The target is an OsmC family protein from Paenibacillus.

Target sequence: MQVTVKRMEPHRQVGNVRSQCIAIVQEDEQEVGVRSEELWLMALASGVGAEMERYAEERGWALSALQIEAQDERNDEGAIMDIKLYVTAEGLTAPQRGEMFGAVRPRCRLLRAVHPNLEIYFADRLVQD

Starting minibinder sequence: MSKRERKRMIKKIKRYLEFVFEAIKGESEKEKEEILTSALVYIAVYFKVPLEFAEALAKEVAQ

Modelled complex:
């Protein structure tokens, strides 16, 4: 797989893959576009979600809704120390959710590419009625 | 598994449990039970330890 990123002007980029493009910005969170770290977190969350869906399907579990919020935590130097994945997985029991988290973690290729010193935490996020 | 690997595994499990206990502060007792149950099963599956082992570590961290 090949992607390109082209600098269009100071602190502004366009990422391309096939016929898709994404505006990327580096300095101002309020401008149109996403930051590179945001793209990275979205890739991790999306990869985890795909594996969770596959696992539930393999088990015959009715996963009625799935949402993942990925959050990084940084030290005083700005280095990422851990990633928290907050998971809402409707239609599963608590033991089923724990089983799914444990089975998916070693399967997700994007998580396997993360440096082993970076902590990955799964957190249940229950739906409020 | 070596003694050093086991110590490292236990430290990781305890750090995760500390995160879980902090994250559930302010939730109802029912919600705390739900979240802790999924966390303990996750530990057992991912670290390949008996559920009872994860439960014992959770009791240690909860003190």
């Amino acid at each position: 797989m090949q992607v390109t990123v082209k600098r269009m002007e100071p602190h502004r980029q366009v990422g391309n893959v096939r016929s898709q493009c994404i505006a990327i910005v580096q300095e101002d969170e309020q401008e149109v576009g996403v930051r590179s770290e945001e793209l990275w977190l979205m890739a991790l969350a999306s990869g985890v979600g795909a594996e969770m869906e596959r696992y539930a399907e393999e088990r015959g579990w009715a996963l009625s809704a799935l949402q993942i919020e990925a959050q990084d935590e940084r030290n005083d130097e700005g280095a990422i120390m851990d990633i928290k994945l907050y998971v809402t997985a409707e239609g599963l029991t608590a033991p089923q959710r724990g089983e799914m988290f444990g089975a998916v973690r070693p399967r997700c290729r994007l998580l396997r590419a993360v440096h082993p010193n970076l902590e990955i935490y799964f957190a249940d996020r229950l739906v409020q009625d | 598994m070596s003694k050093r690997e086991r110590k490292r595994m236990i430290k990781k499990i305890k750090r995760y449990l500390e995160f879980v206990f902090e994250a559930i502060k302010g939730e109802s007792e029912k919600e705390k039970e739900e979240i802790l149950t999924s966390a303990l099963v996750y530990i057992a599956v991912y670290f390949k330890v008996p559920l009872e082992f994860a439960e014992a570590l959770a009791k240690e961290v909860a003190q």

Every structure and binding outcome here comes from computation rather than experiment.

Trial 1. With the starting design as the template, is the pair of binder substitutions Y42V and V45S predicted to sacrifice binding strength?

Result: Yes, a great deal of predicted strength is sacrificed. In binder helix 2, Y42 lies against target G98, F101, G102, R105 and F122, while V45 meets target E99 and G102. The variant has no reliable modelled placement, possibly because smaller side chains leave this patch uncovered.

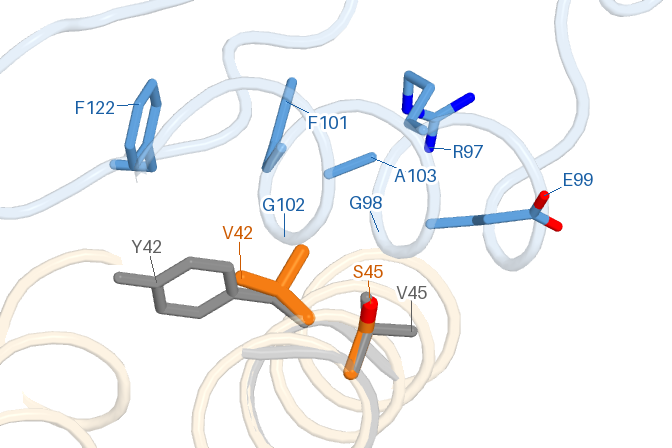
Y42V and V45S are laid onto the template's pose near target G98, E99, F101, G102 and F122, with old side chains gray, new ones orange and target residues blue. The close-ups each come from a single predicted structure, whose polar contacts are dashed; the text counts only contacts that most of the models share.

Trial 2. What does Y42M alone do to the modelled strength of the complex?

Result: It greatly weakens the modelled complex, and the binder's position becomes uncertain. Methionine is hydrophobic but probably a poor replacement for a flat ring lying over target G98 and G102, where the absence of side chains exposes the helix surface.

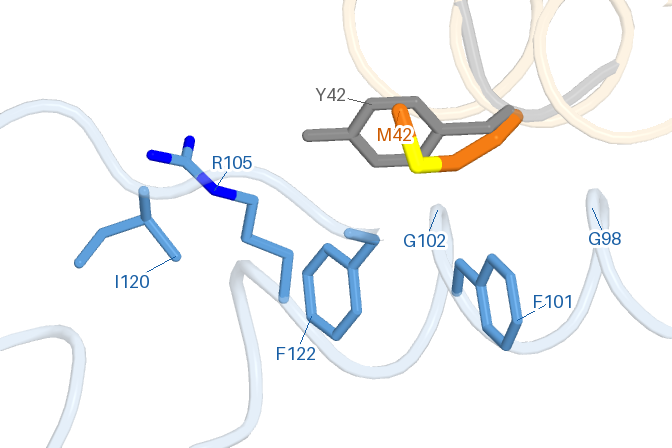
Y42M is laid onto the template's pose beside target G98, F101, G102, R105 and F122.

Trial 3. True or false: Y16L is expected to strengthen binding to the target.

Result: False; predicted binding gets much weaker. Y16, in binder helix 1, rests against target Y121 and hydrogen bonds to the backbone of target F122, in a strand. Leucine's side chain cannot make that bond, which may be why no convincing complex emerges.

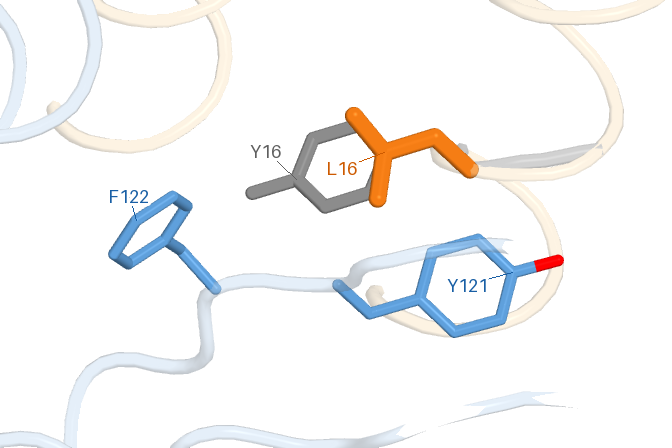
Y16L is laid onto the template's pose beside target Y121 and F122.

Trial 4. What do Y16Q, L40K and Y46F together do to predicted affinity for the target?

Result: They raise predicted affinity, and this variant becomes the template. Binder Q16 keeps tyrosine's contact with target Y121 and its bond to the F122 backbone. Binder F46, in helix 2, stays against target R105 and P106 but, lacking a hydroxyl, loses the hydrogen bond to R105. Binder position 40 has no consistent target contact before or after.

Elsewhere, binder R15 and F19 gain contact with target Y121 and F122, respectively, while binder E31 loses its bond to target Q128 and binder V45 leaves target E99. No single substitution can take the credit.

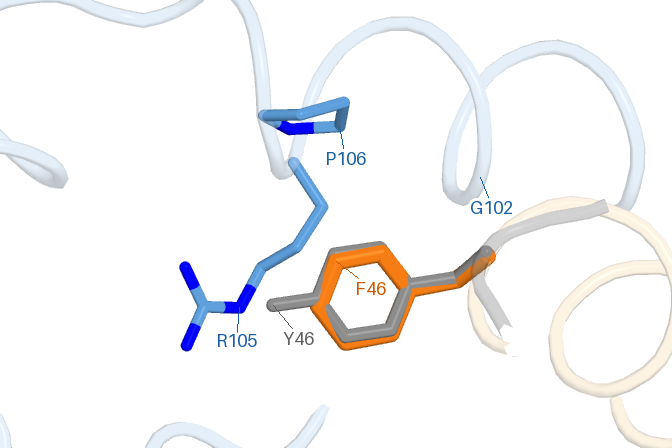
Y46F is shown with target G102, R105 and P106.

Trial 5. True or false: F19S with V41A would cost the binder some of its predicted binding.

Result: True, much of the predicted binding is lost. F19, in binder helix 1, spreads across target strand residues K84, Y86, Y121, F122 and A123. V41, in binder helix 2, meets target P95, G98 and E99. Shrinking both probably removes too much nonpolar surface, and the variant cannot be placed with confidence.

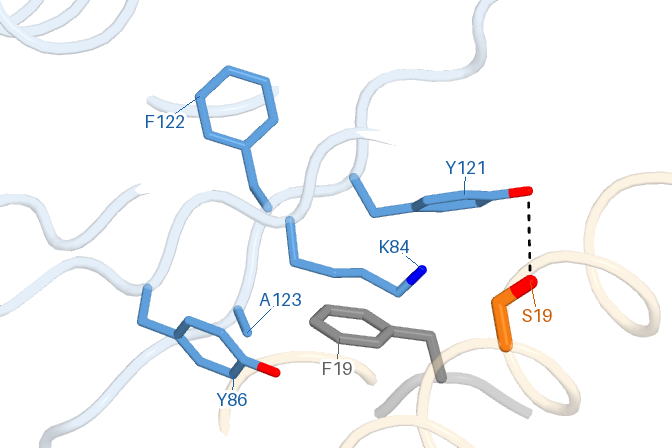
F19S is shown with target K84, Y86, Y121, F122 and A123.

Trial 6. Does I24M sacrifice computed binding strength?

Result: No, computed strength improves, and M24 joins the template. Neither isoleucine nor methionine at this position in binder helix 1 consistently touches the target, so the contacts do not explain the gain.

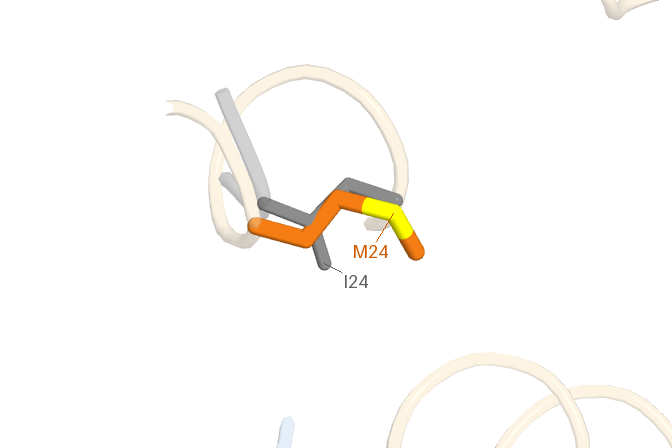
I24M is shown with no target residue near enough to draw.

Trial 7. What does Q16S do to the predicted strength of the complex?

Result: It sharply weakens the predicted complex, leaving no dependable binding arrangement. Serine is polar, but probably too short to lie against target Y121 and reach the F122 backbone as binder Q16 does.

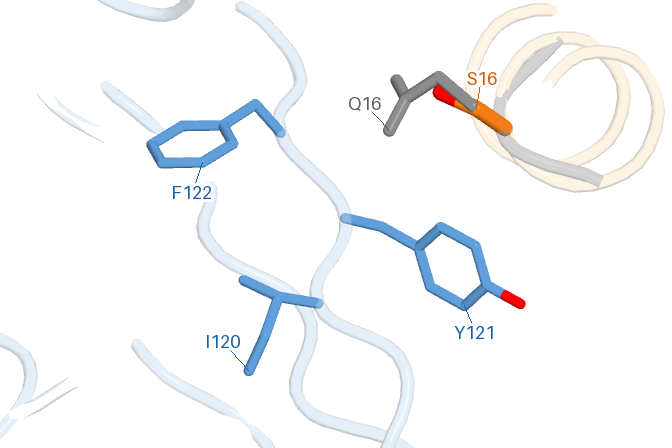
Q16S is laid onto the template's pose near target I120, Y121 and F122.

Trial 8. True or false: combining R15I, A23Y and I35H strengthens modelled binding.

Result: False; modelled binding gets far weaker. Binder position 15 still meets target Y121, and position 35 still meets target D124 and L126. In binder helix 1, Y23 keeps alanine's contact with target Y86, reaches target A123 and hydrogen bonds to the D124 backbone.

Despite these and other added contacts, binder F19 leaves target F122, and binder S38 loses its bond to the target G98 backbone. The new side chains may shift how the helices sit, though their effects cannot be separated.

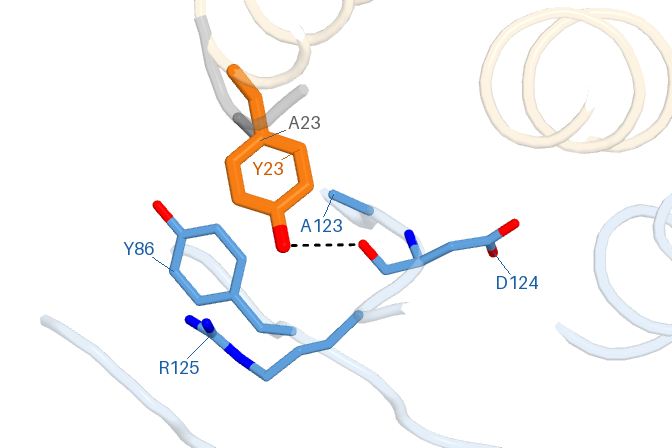
A23Y is shown with target Y86, A123, D124 and R125.

Trial 9. What do A23E and F46Q do to expected affinity for the target?

Result: They lower expected affinity. Binder E23 adds a hydrogen bond to target Y86, while binder Q46 keeps contact with target R105 but loses P106. An aromatic ring suits proline's nonpolar ring, and losing that pairing may outweigh the new bond.

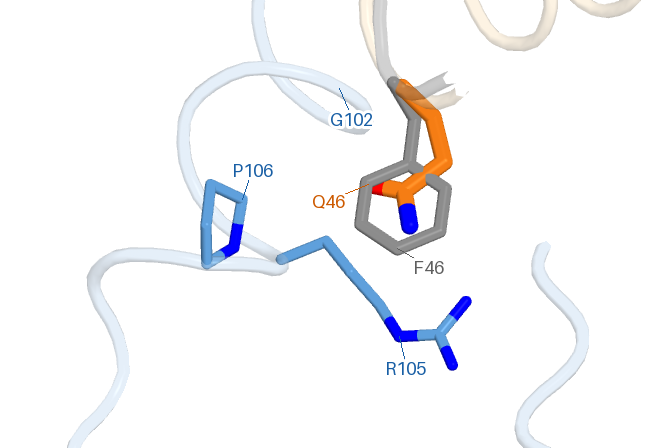
F46Q is shown with target G102, R105 and P106.

Trial 10. True or false: V41G with F46L would cost the binder some of its computed binding.

Result: True, computed binding falls steeply. Where binder V41 covers target P95, G98 and E99, glycine only grazes G98. Binder L46 reaches target R105 but not P106, and binder Y42 loses a hydrogen bond it makes to R105 in the template. Thinner packing along the target helix is a likely cause.

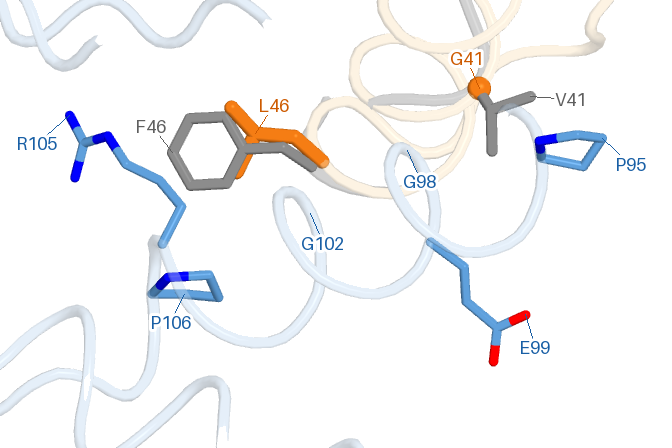
F46L and V41G are shown with target P95, G98, E99, R105 and P106.

Trial 11. Do S38V, V41S and Y42E together sacrifice predicted binding strength?

Result: Yes, predicted strength is sacrificed. In binder helix 2, V38 trades serine's hydrogen bonds to target D124 and the G98 backbone for packing against R97, F101 and D124, while keeping A94. Binder S41 loses target E99. Binder E42 loses target G102 but forms a salt bridge with R105 and a backbone-to-backbone bond with G98. These gains may partly compensate, since the setback is milder than Y42M causes in its own template.

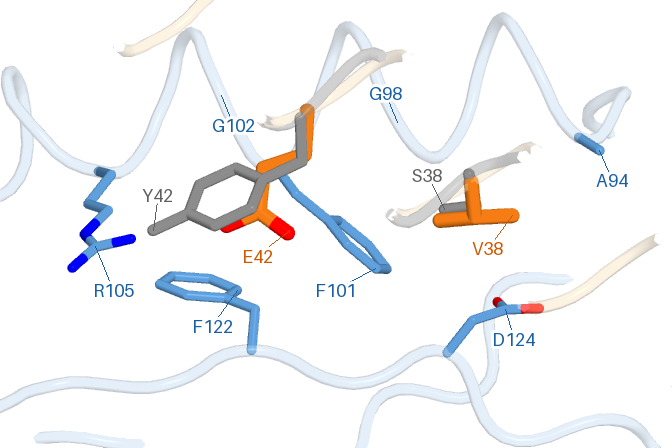
Y42E and S38V are shown with target A94, G98, F101, R105, F122 and D124.

Trial 12. What do Q16N, Y42M and F46T do to the computed strength of the complex?

Result: They weaken the computed complex severely. Binder N16 retains target Y121 but not the bond to the F122 backbone. Binder M42 keeps target G98, F101 and F122 while losing G102 and R105, and binder T46 merely brushes those last two. Losses on both the target's strand and helix probably add up.

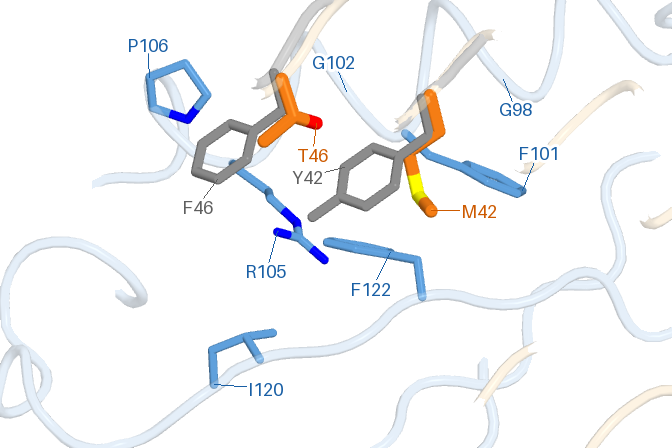
Y42M and F46T are shown with target G98, F101, G102, R105, P106 and F122.

Trial 13. True or false: E34M is predicted to strengthen binding to the target.

Result: False; predicted binding gets much weaker. E34, in binder helix 2, forms a salt bridge with target R97. Uncharged methionine cannot replace that attraction, which may explain why the variant finds no trustworthy fit.

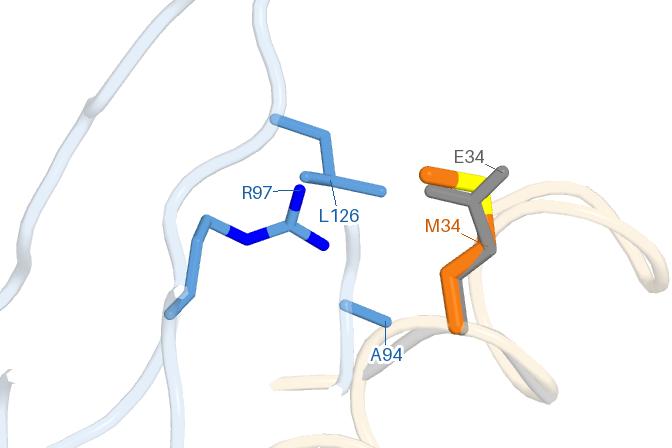
E34M is laid onto the template's pose near target A94, R97 and L126.

Trial 14. What do Q16K, E34N and F46L do to modelled affinity for the target?

Result: They lower modelled affinity greatly. In the template, these binder positions supply the bond to the target F122 backbone, the salt bridge to R97 and the packing against R105 and P106. Any of these could suffer, but the variant's placement is too uncertain to tell.

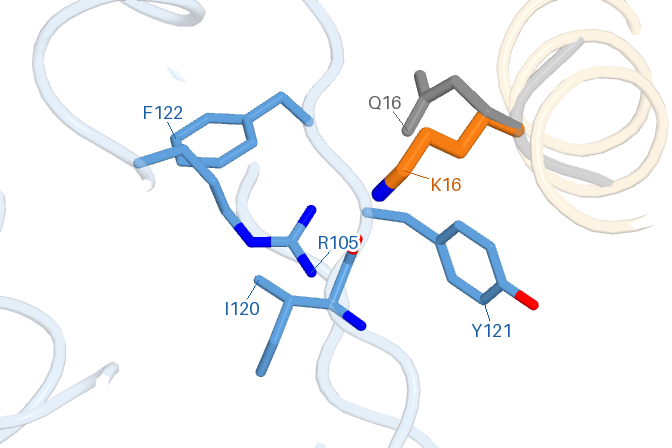
Q16K is laid onto the template's pose near target R105, I120, Y121 and F122.

Trial 15. True or false: V20M, V41I and Y42R would cost the binder some of its expected binding.

Result: True, the expected loss is large. Binder position 20 loses a faint contact with target F122, while binder I41 keeps valine's partners. Binder R42 gives up target G102 and R105 and bonds to the F122 backbone, as binder Q16 switches from that backbone to target I120's. Competition for the strand, or a positive charge near target R105, may contribute.

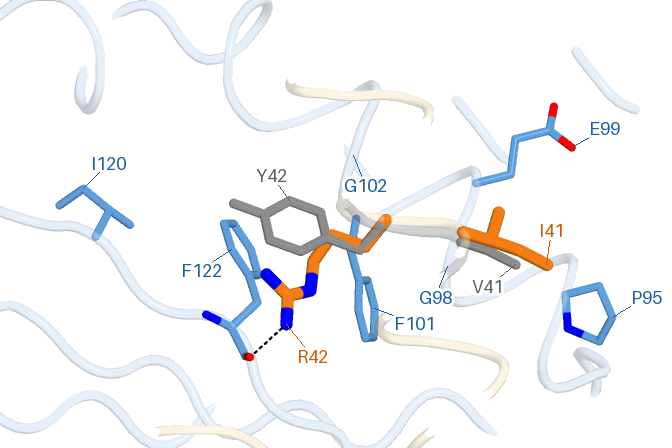
Y42R and V41I are shown with target P95, G98, E99, F101, I120 and F122.

Trial 16. Does K3E with Q16N sacrifice modelled binding strength?

Result: Yes, modelled strength drops. Position 3, in binder helix 1, has no lasting target contact with either charge. Binder N16 again touches target Y121 without bonding to the F122 backbone. Asparagine is one carbon shorter than glutamine, so lost reach is a plausible cause, though K3E may also matter.

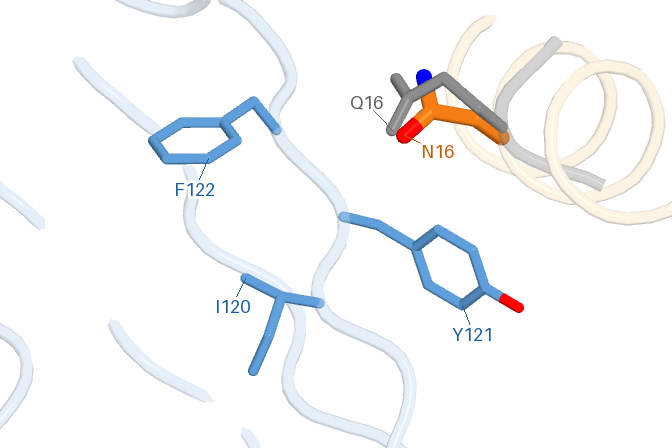
Q16N is shown with target I120, Y121 and F122.

Trial 17. What do R6E and E31Q do to the predicted strength of the complex?

Result: They strengthen the predicted complex, and both enter the template. Position 6, in binder helix 1, makes no regular target contact either way, and Q31, in binder helix 2, rests on target L126 just as glutamate does. Binder Y42 loses its hydrogen bond to target R105. These contacts do not account for the improvement.

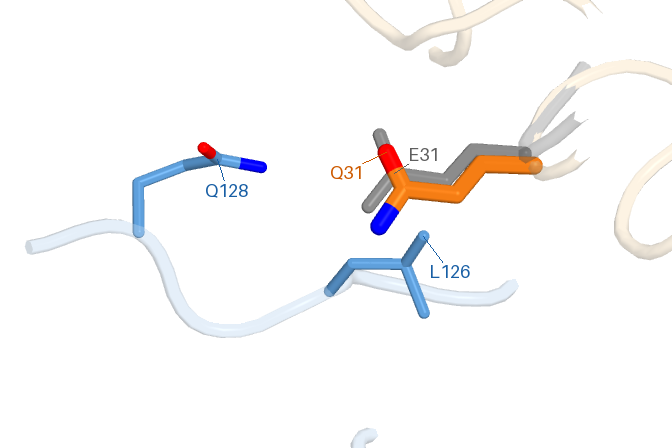
E31Q is shown with target L126 and Q128.

The best design overall carries R6E, Y16Q, I24M, E31Q, L40K and Y46F. It is predicted to bind far better than the starting design, with a confidently modelled interface.

Final sequence: MSKREEKRMIKKIKRQLEFVFEAMKGESEKQKEEILTSAKVYIAVFFKVPLEFAEALAKEVAQ

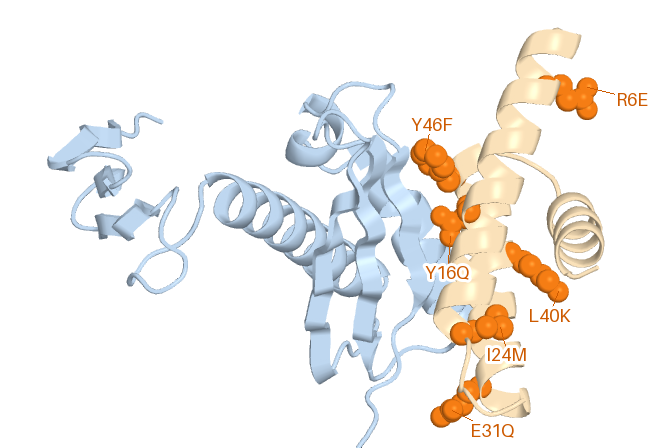
The whole final complex is shown with the target pale blue, the binder pale orange and side chains that differ from the start as orange spheres.

The predictions favor a binder that covers both the target's strands and the neighboring helix. On the strands, they favor a side chain at binder position 16 that can lie against target Y121 and hydrogen bond to the F122 backbone, as glutamine and tyrosine do. Leucine and serine each fare poorly there, as do combinations containing asparagine or lysine. Aromatic binder F19 supplies broad packing alongside.

On the target helix, they favor binder Y42 over target G98, F101 and G102, nonpolar binder V41 against target P95, and an aromatic ring at binder position 46 against target R105 and P106. Small, polar binder S38 hydrogen bonds to target D124 and the G98 backbone. Acidic binder E34 appears worth keeping near target R97, although its salt bridge is not among the final design's contacts. Evidence for binder positions 19, 38, 41 and 46 comes only from combined substitutions.

The predictions disfavor shrinking the main packing residues or replacing Y42 with any residue tried, and extra hydrogen bonds from binder position 23 do not rescue the variants that carry them. They leave room for gains away from direct contact, as with binder M24.